# Tuning a minibinder against gluconate 2-dehydrogenase subunit 3

The target was gluconate 2-dehydrogenase subunit 3 from Glycomyces, or possibly one domain of it.

Target sequence: MRTLRLAGAASVALLALGACGSQQGAALFVGDERVPETTIDGYVATIADFRADQGEDLGIHDYSGDREQVVVYVLYSELGEALDLTPVSSAGADGLEAIAVQAEDYFQQLVERSEPRPLTESETAAAAEAAATDANVAAYTQADFELLAGFTDDLAGYIEEYDISVNPRYGDFDLSPLPSVFPVEVPQR

Starting binder sequence: MSSREELFERLFNRLLELSEGNPEAAEVLEEAIEALEEGDFERAERIVFNYIFFRPYYRYYRRR

Backbone model:
């Protein structure tokens, strides 16, 4: 028994390292589209440079919020492309700004396609708990949560349909119980 | 008035309220008003909708 477990543990560890190695270079997959790690890291670096120009101390502090926003922007941009949504004109914009404009417009289209629904008791409790620690969530109305709930239902279907996956270094999907604009929970640090 | 127009008006009014004590919200409000003055209602809707639902700190690196 212990010999089999040791052999199994060694094999699992090698497979885990191999799986991590095989995903190196990719942060996100949406259907046939592969988003490189360098794309996400480059956008986060752009934000870091901008924050430094504003006088913020960037030390070894947690960039998880910036990474979360970039991952979500890239996700919505790629999903909108996969769904053939009507593209927004981004003439004169490039890089992070172009992705942000595109993702914001696609997100709005995705919400408009969804059917708002009432929150469950579990979702209501999660929203109240989140509002206690997140001023953005505290600003949401009941109607806003109902829109996001419908959107989140649709998003769960899209993740399955387009085989959407996120490299664990960049986050994990977290669609329940809190309906959210940010369906990817990014590791702290 | 359509449900989309009603949503925009509600969110725009909420942005007005936020702007009274939040400089970042006031900057977003100015951008939305500029879009409305130019007749670019789609851009104004995008600005307001996404500020309410997304984190606004991203705007520090965006050109206006």
């Amino acid at each position: 028994m212990r010999t089999l477990r040791l052999a199994g543990a060694a094999s699992v560890a090698l497979l885990a390292l191999g799986a991590c190695g095989s995903q190196q270079g990719a942060a996100l997959f949406v259907g046939d589209e592969r988003v490189p790690e360098t794309t996400i890291d480059g956008y986060v670096a752009t934000i870091a440079d901008f924050r430094a120009d504003q006088g913020e101390d960037l030390g070894i502090h947690d960039y998880s919020g910036d990474r979360e926003q970039v991952v979500v922007y890239v996700l919505y941009s790629e999903l909108g492309e996969a769904l053939d949504l009507t593209p927004v004109s981004s003439a004169g914009a490039d890089g992070l700004e172009a992705i942000a404009v595109q993702a914001e417009d696609y997100f709005q289209q995705l919400v408009e396609r969804s059917e708002p629904r009432p929150l469950t008791e579990s979702e209501t409790a999660a929203a109240a708990e989140a509002a206690a620690t997140d001023a953005n969530v505290a600003a949401y109305t009941q109607a806003d949560f109902e829109l996001l709930a419908g959107f989140t239902d649709d998003l769960a279907g899209y993740i399955e349909e387009y085989d959407i996956s996120v490299n664990p270094r960049y986050g994990d999907f977290d669609l329940s119980p809190l309906p959210s604009v940010f369906p990817v929970e990014v590791p702290q640090r | 008035m359509s449900s989309r127009e009603e949503l925009f008006e509600r969110l725009f009014n909420r942005l007005l309220e936020l702007s009274e004590g939040n400089p970042e919200a006031a900057e977003v409000l100015e951008e939305a008003i500029e879009a409305l003055e130019e007749g670019d209602f789609e851009r104004a809707e995008r600005i307001v909708f996404n500020y309410i639902f997304f984190r606004p700190y991203y705007r520090y690196y965006r050109r206006r």

All structures and outcomes here were computed by a structure prediction model, so real binding may differ.

## 1. R10K/R46F/Y58H

R10K/R46F/Y58H scored below the starting design, which served as the first reference. The substitutions kept a positive charge in the binder's helix 1, removed one from helix 3 and put a smaller ring in the C-terminal loop. Neither design was placed reliably on the target, so contacts could not explain the drop.

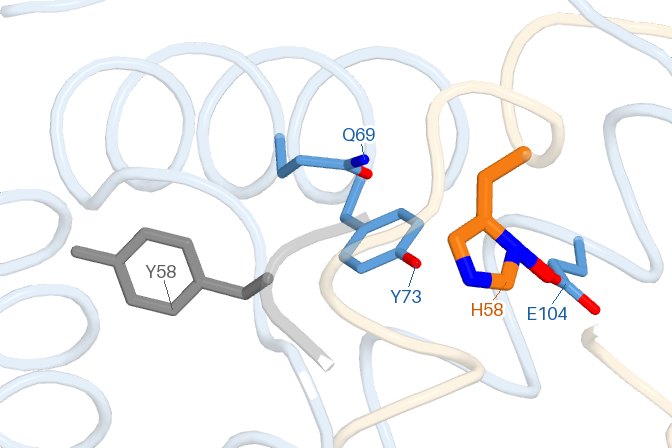
Y58H with target Q69, Y73 and E104, showing the old side chain in gray, the new one in orange and target residues in blue. Throughout, dashed lines are the polar contacts of just the one model drawn; a bond that most other predictions lack is treated as absent in the text.

## 2. R10P/R14W/F53I

R10P/R14W/F53I was predicted to impair binding. The binder still had no dependable docking position. Proline may have disturbed helix 1, but its effect could not be separated from those of the new tryptophan and the ring lost from helix 3.

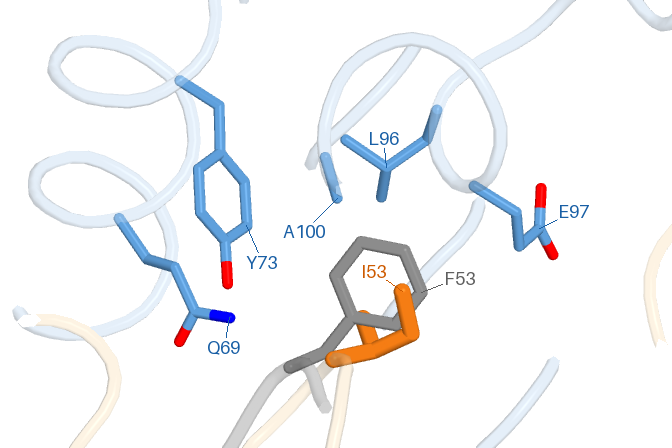
F53I with target Q69, Y73, L96 and E97.

## 3. F49L/R55P/R62M

The variant F49L/R55P/R62M scored below the reference. It removed an aromatic ring from helix 3 and two positive charges from the loop. With the complex still uncertain, no single substitution could be blamed.

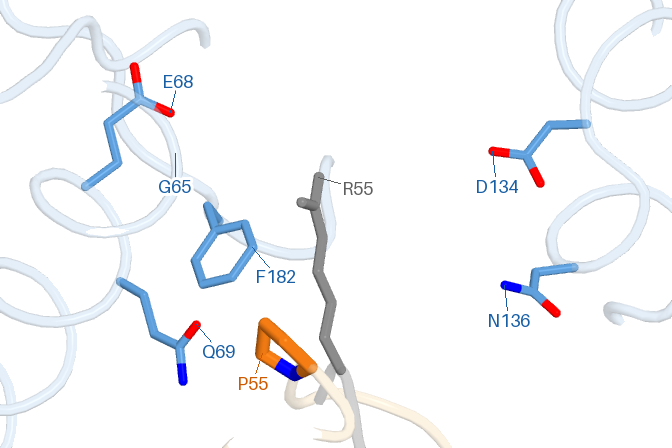
R55P with target E68, Q69, N136 and F182.

## 4. N50F

On its own, N50F was predicted to impair binding. Trading a small polar amide in helix 3 for a hydrophobic ring did not settle the binder onto the target, leaving no trustworthy contacts to interpret.

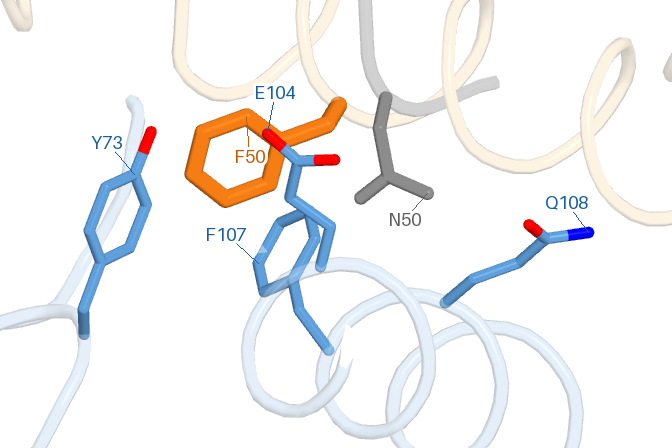
N50F with target Y73, E104, F107 and Q108.

## 5. R46F/Y58F

With R46F/Y58F, the binder scored below the reference. Helix 3 lost a charge, the loop lost a hydroxyl, and placement remained uncertain. Both variants containing R46F had fared worse, although each also changed position 58.

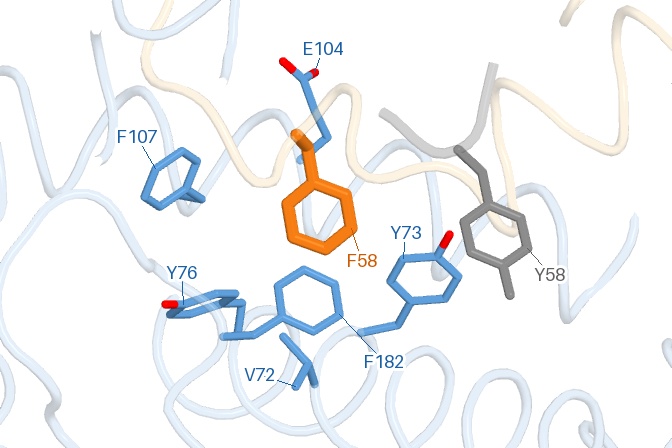
Y58F with target V72, Y73, Y76 and F107.

## 6. R55V

R55V scored about level with the reference and was not kept. This variant could be placed on the target, but its short loop valine only grazed target N136 and probably contributed little.

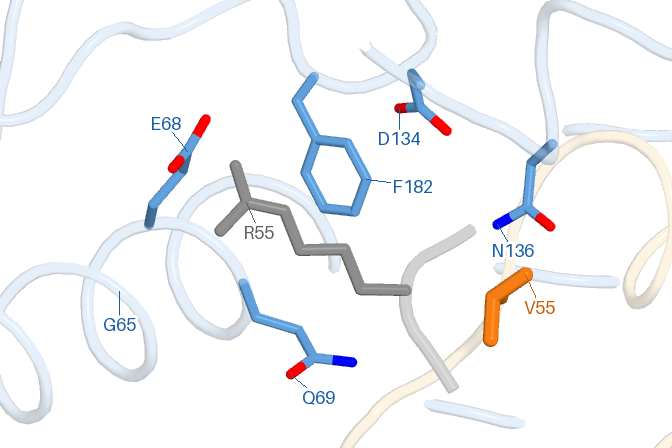
R55V with target E68, D134, N136 and F182.

## 7. R4M

R4M left predicted binding essentially unchanged. Removing this charge near the start of helix 1 produced no well-defined complex, and the arginine stayed.

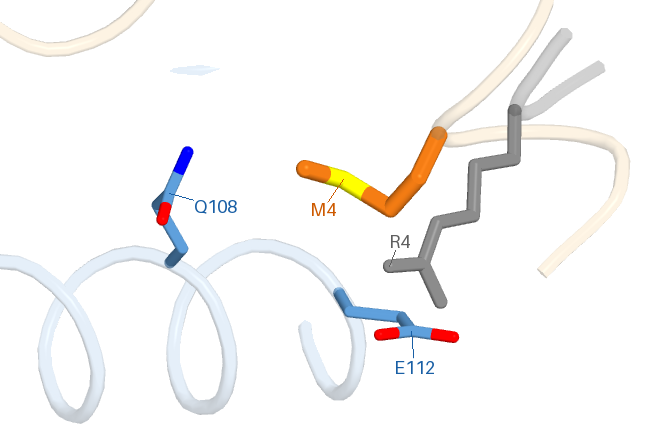
R4M with target Q108 and E112.

## 8. R55D

The charge reversal R55D scored on a par with the reference and was set aside. The aspartate made only glancing contact with target N136 and F182. Positive, neutral and negative side chains had now performed alike here, suggesting that this charge mattered little in the starting design.

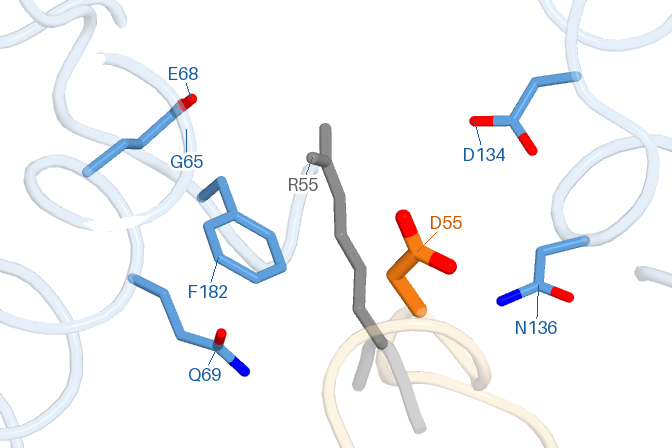
R55D with target E68, D134, N136 and F182.

## 9. E45R/Y57Q

E45R/Y57Q was predicted to improve binding and became the reference. The binder now adopted a defined position, with R45 in helix 3 forming a salt bridge to target E112. Q57 in the loop found no consistent partner.

Replacing an acid with a base near a target glutamate can turn repulsion into attraction. That was a plausible reason for the gain, though neither substitution was tested alone.

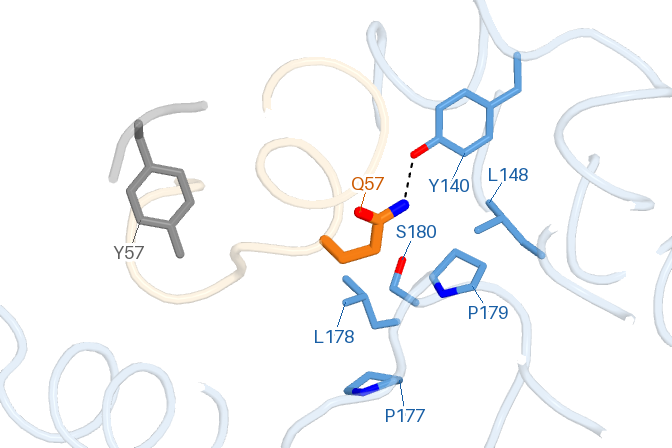
Y57Q with target Y140, L148, P177 and P179.

## 10. F54Y/Y61P

F54Y/Y61P scored far below the new reference. Beforehand, the loop's F54 had nestled against target V72, Y73, Y76, E104 and F107, while Y61 had only brushed target Q69. Afterwards, the binder could no longer be docked with confidence.

A hydroxyl is costly to bury without a hydrogen-bond partner, so tyrosine may have suited this largely hydrophobic patch poorly. Proline could also have distorted the loop.

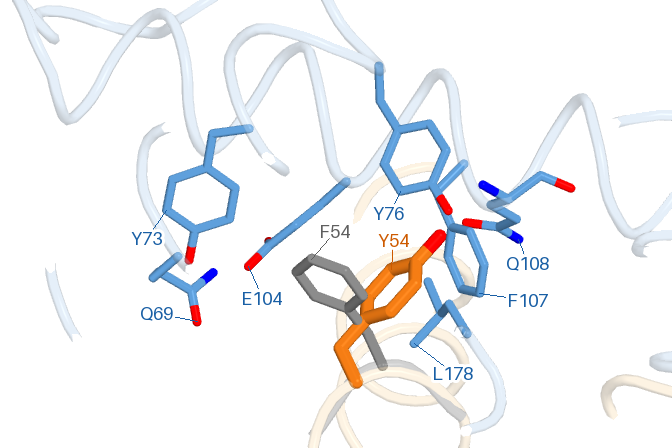
F54Y with target Y73, Y76, E104 and F107.

## 11. L7R/N50F

L7R/N50F scored above the reference, and both substitutions were carried forward. In helix 1, L7 had scarcely reached target E112 and L147, whereas R7 formed a salt bridge with E112. In helix 3, the binder's new F50 gave up a hydrogen bond to the backbone of target E104 but lay against target Y73, E104 and F107.

The binder also shifted, bringing R10, L18 and F49 against target T141, A135 and E112, respectively, while F54 lost contact with target E104. Since N50F alone had hurt the starting design, either R7 supplied the gain or the ring's value depended on its background.

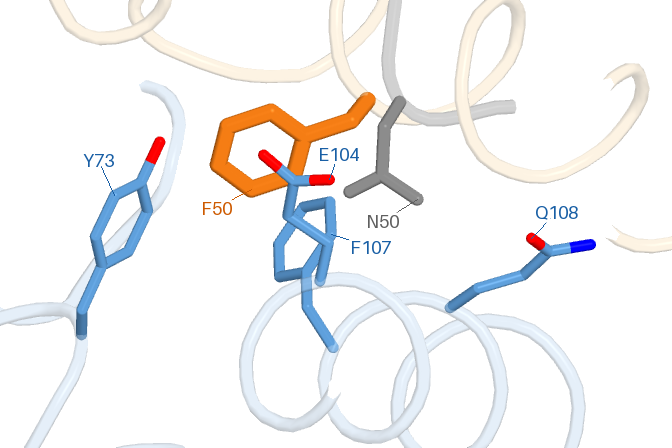
N50F with target Y73, E104, F107 and Q108.

## 12. R7L/F54Y

R7L/F54Y was predicted to impair binding severely. It removed the arginine that bridged to target E112 and altered the ring resting on target V72, Y76 and F107, and no reliable binding mode remained. Both variants containing F54Y had now fallen steeply, casting suspicion on the hydroxyl without isolating it.

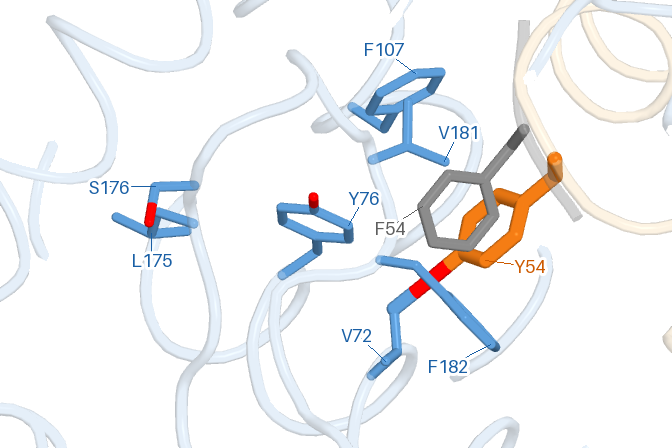
F54Y with target V72, Y76, F107 and L175.

## 13. R7K

R7K scored below the reference. Arginine had paired with target E112, but with lysine the whole binder's placement became uncertain. Positive charge alone was apparently insufficient, perhaps because arginine reaches farther and its flat guanidinium group can engage both oxygens of a carboxylate.

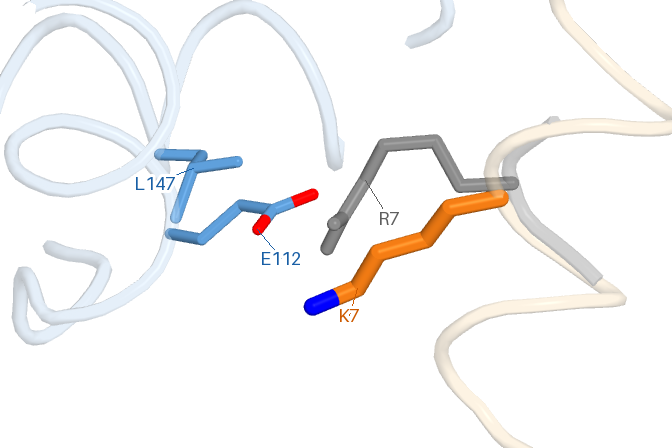
R7K with target E112 and L147.

## 14. R55P

R55P scored far above the reference and replaced it. R55 had formed a salt bridge with target E68, hydrogen-bonded to the backbone of target D174 and leaned on target P179. Proline exchanged all this for packing against target P177. Farther along the loop, Y60 gained a backbone hydrogen bond to target R51 and contact with target G65, while Y61 reached target I47.

Proline restricts the backbone and may have favored a loop shape that brought those later residues onto the target. The same substitution had been part of the lower-scoring variant 3, where its companions or the poorly docked background may have masked its value.

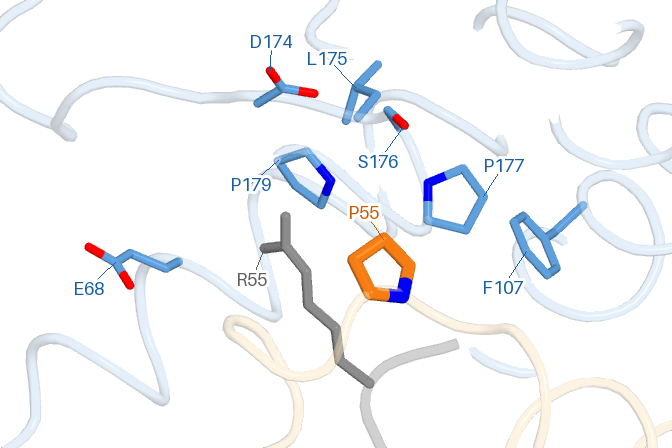
R55P with target E68, D174, P177 and P179.

## 15. F53A/Q57E

For F53A/Q57E, the prediction was greatly impaired binding. F53 in helix 3 had sat among target F107, Y140, D144 and L148. The variant docked differently, with A53 touching target Y73 and making a backbone hydrogen bond to it.

Q57 had been in marginal contact with target D174. E57 instead lay against target H61 and Y63, hydrogen-bonding to the latter's backbone, but came close to the acidic target residues D62 and D66. Loss of an aromatic anchor and charge repulsion could both have contributed.

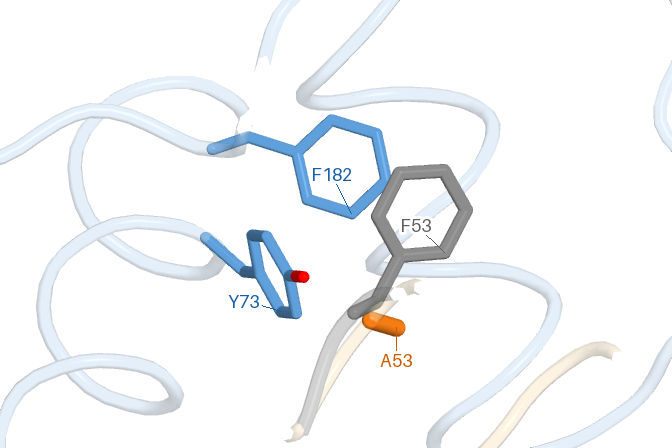
F53A with target Y73 and F182.

## 16. F50N/I52F/Y61F

F50N/I52F/Y61F was predicted to improve binding and became the reference. The restored N50 gave up packing against target Y73 but regained its hydrogen bond to the backbone of target E104. Also in helix 3, F52 kept the backbone hydrogen bond that I52 had made to target Y140, while its packing moved from Y140 to target N136 and A139.

In the loop, Y61 had rested on target I47 and L96. F61 retained both, added target F50 and Q69, and made a backbone hydrogen bond to Q69. Losing the hydroxyl plausibly suited this mostly nonpolar patch. Elsewhere, F54 regained target E104 and P55 met target F107, while L18 left target A135. The gain could be credited only to the combination.

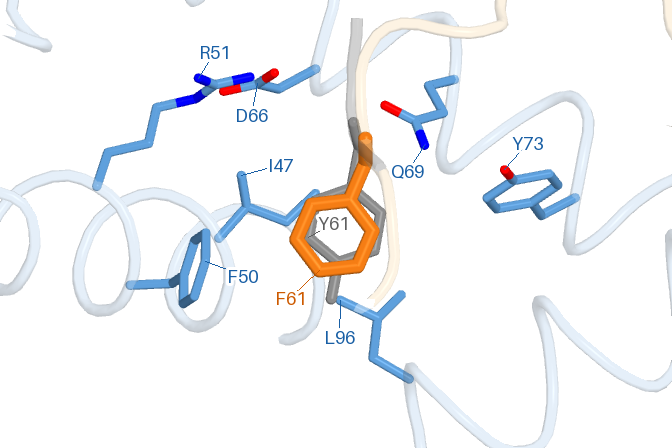
Y61F with target I47, F50, Q69 and L96.

## 17. Y51V/F52Y

The helix 3 variant Y51V/F52Y scored far below the reference. Y51 had packed against target N136 and made a backbone hydrogen bond to it, whereas valine hardly reached it. Y52 kept the backbone hydrogen bond to target Y140 and lay against target A139 and Y140, but it too lost N136.

P55, Y58 and Y60 lost interactions with target S176, D174 and G65, respectively, and the binder's E42 approached the like-charged target D105. A new salt bridge from R62 to target E104 evidently did not compensate. Loosening the hold around target N136 may have unsettled the neighboring loop.

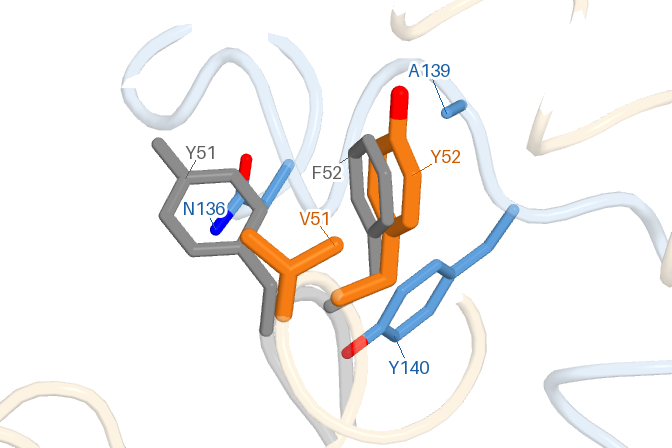
Y51V and F52Y with target N136, A139 and Y140.

## 18. R7N/F49T/R59H

R7N/F49T/R59H was predicted to impair binding sharply. In the reference, R7 had formed salt bridges with target E112 and D144, and F49 in helix 3 had covered target F107, Q108, V111 and E112. Neither smaller replacement held a lasting contact. Loop position 59 merely swapped a faint contact with target N136 for one with target Q69.

The binder shifted, and R10, P55 and Y58 lost interactions with target A139, S176 and F173, respectively. The losses at positions 7 and 49 seemed the likeliest causes, though their shares could not be separated.

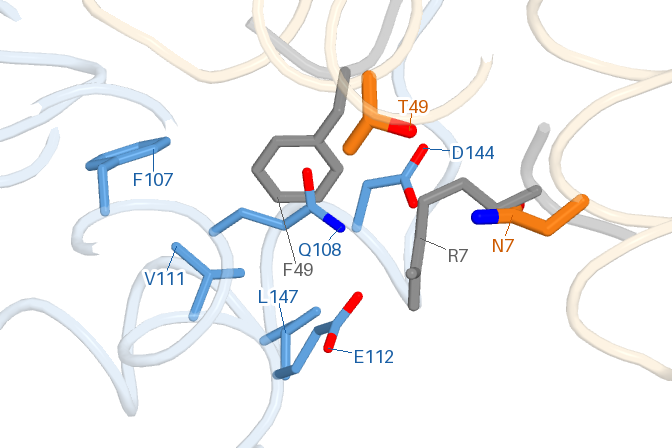
R7N and F49T with target F107, Q108, V111, E112 and D144.

## What the predictions favor for this target

The best design was variant 16, which differed from the start by L7R/E45R/I52F/R55P/Y57Q/Y61F. It scored far above the starting design, and its interface was predicted with confidence.

Final binder sequence: MSSREERFERLFNRLLELSEGNPEAAEVLEEAIEALEEGDFERARRIVFNYFFFPPQYRYFRRR

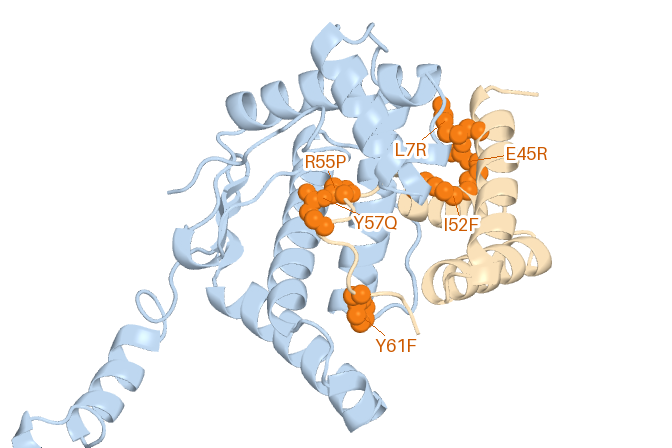
The whole final complex, with the target in pale blue, the binder in pale orange and side chains that differ from the start as orange spheres.

The predictions favored arginines facing the target's acidic residues. The binder's R4, R7 and R45 paired with target E112, R7 and R10 with target D144, and R46 with target D105. The evidence was most direct at position 7, where even lysine scored lower.

They also favored aromatic packing from helix 3 and the loop. The binder's F49, F53 and F54 gathered around target F107, Y51 and F52 lay against target N136, and F61 covered target I47, F50 and L96. Proline at position 55 gave the clearest gain from a single substitution, probably by shaping the loop. Polar groups found backbone partners, with the binder's N50 bonding to target E104, and Q57 and Y58 to target D174.

The predictions argued against shrinking the rings at binder positions 49, 51 and 53, adding a hydroxyl at 52 or 54, or placing an acid at 57, although each of these warnings came from combined substitutions. Overall, they favored arginine at the acidic surface, phenylalanine on the hydrophobic patches and proline near the start of the loop.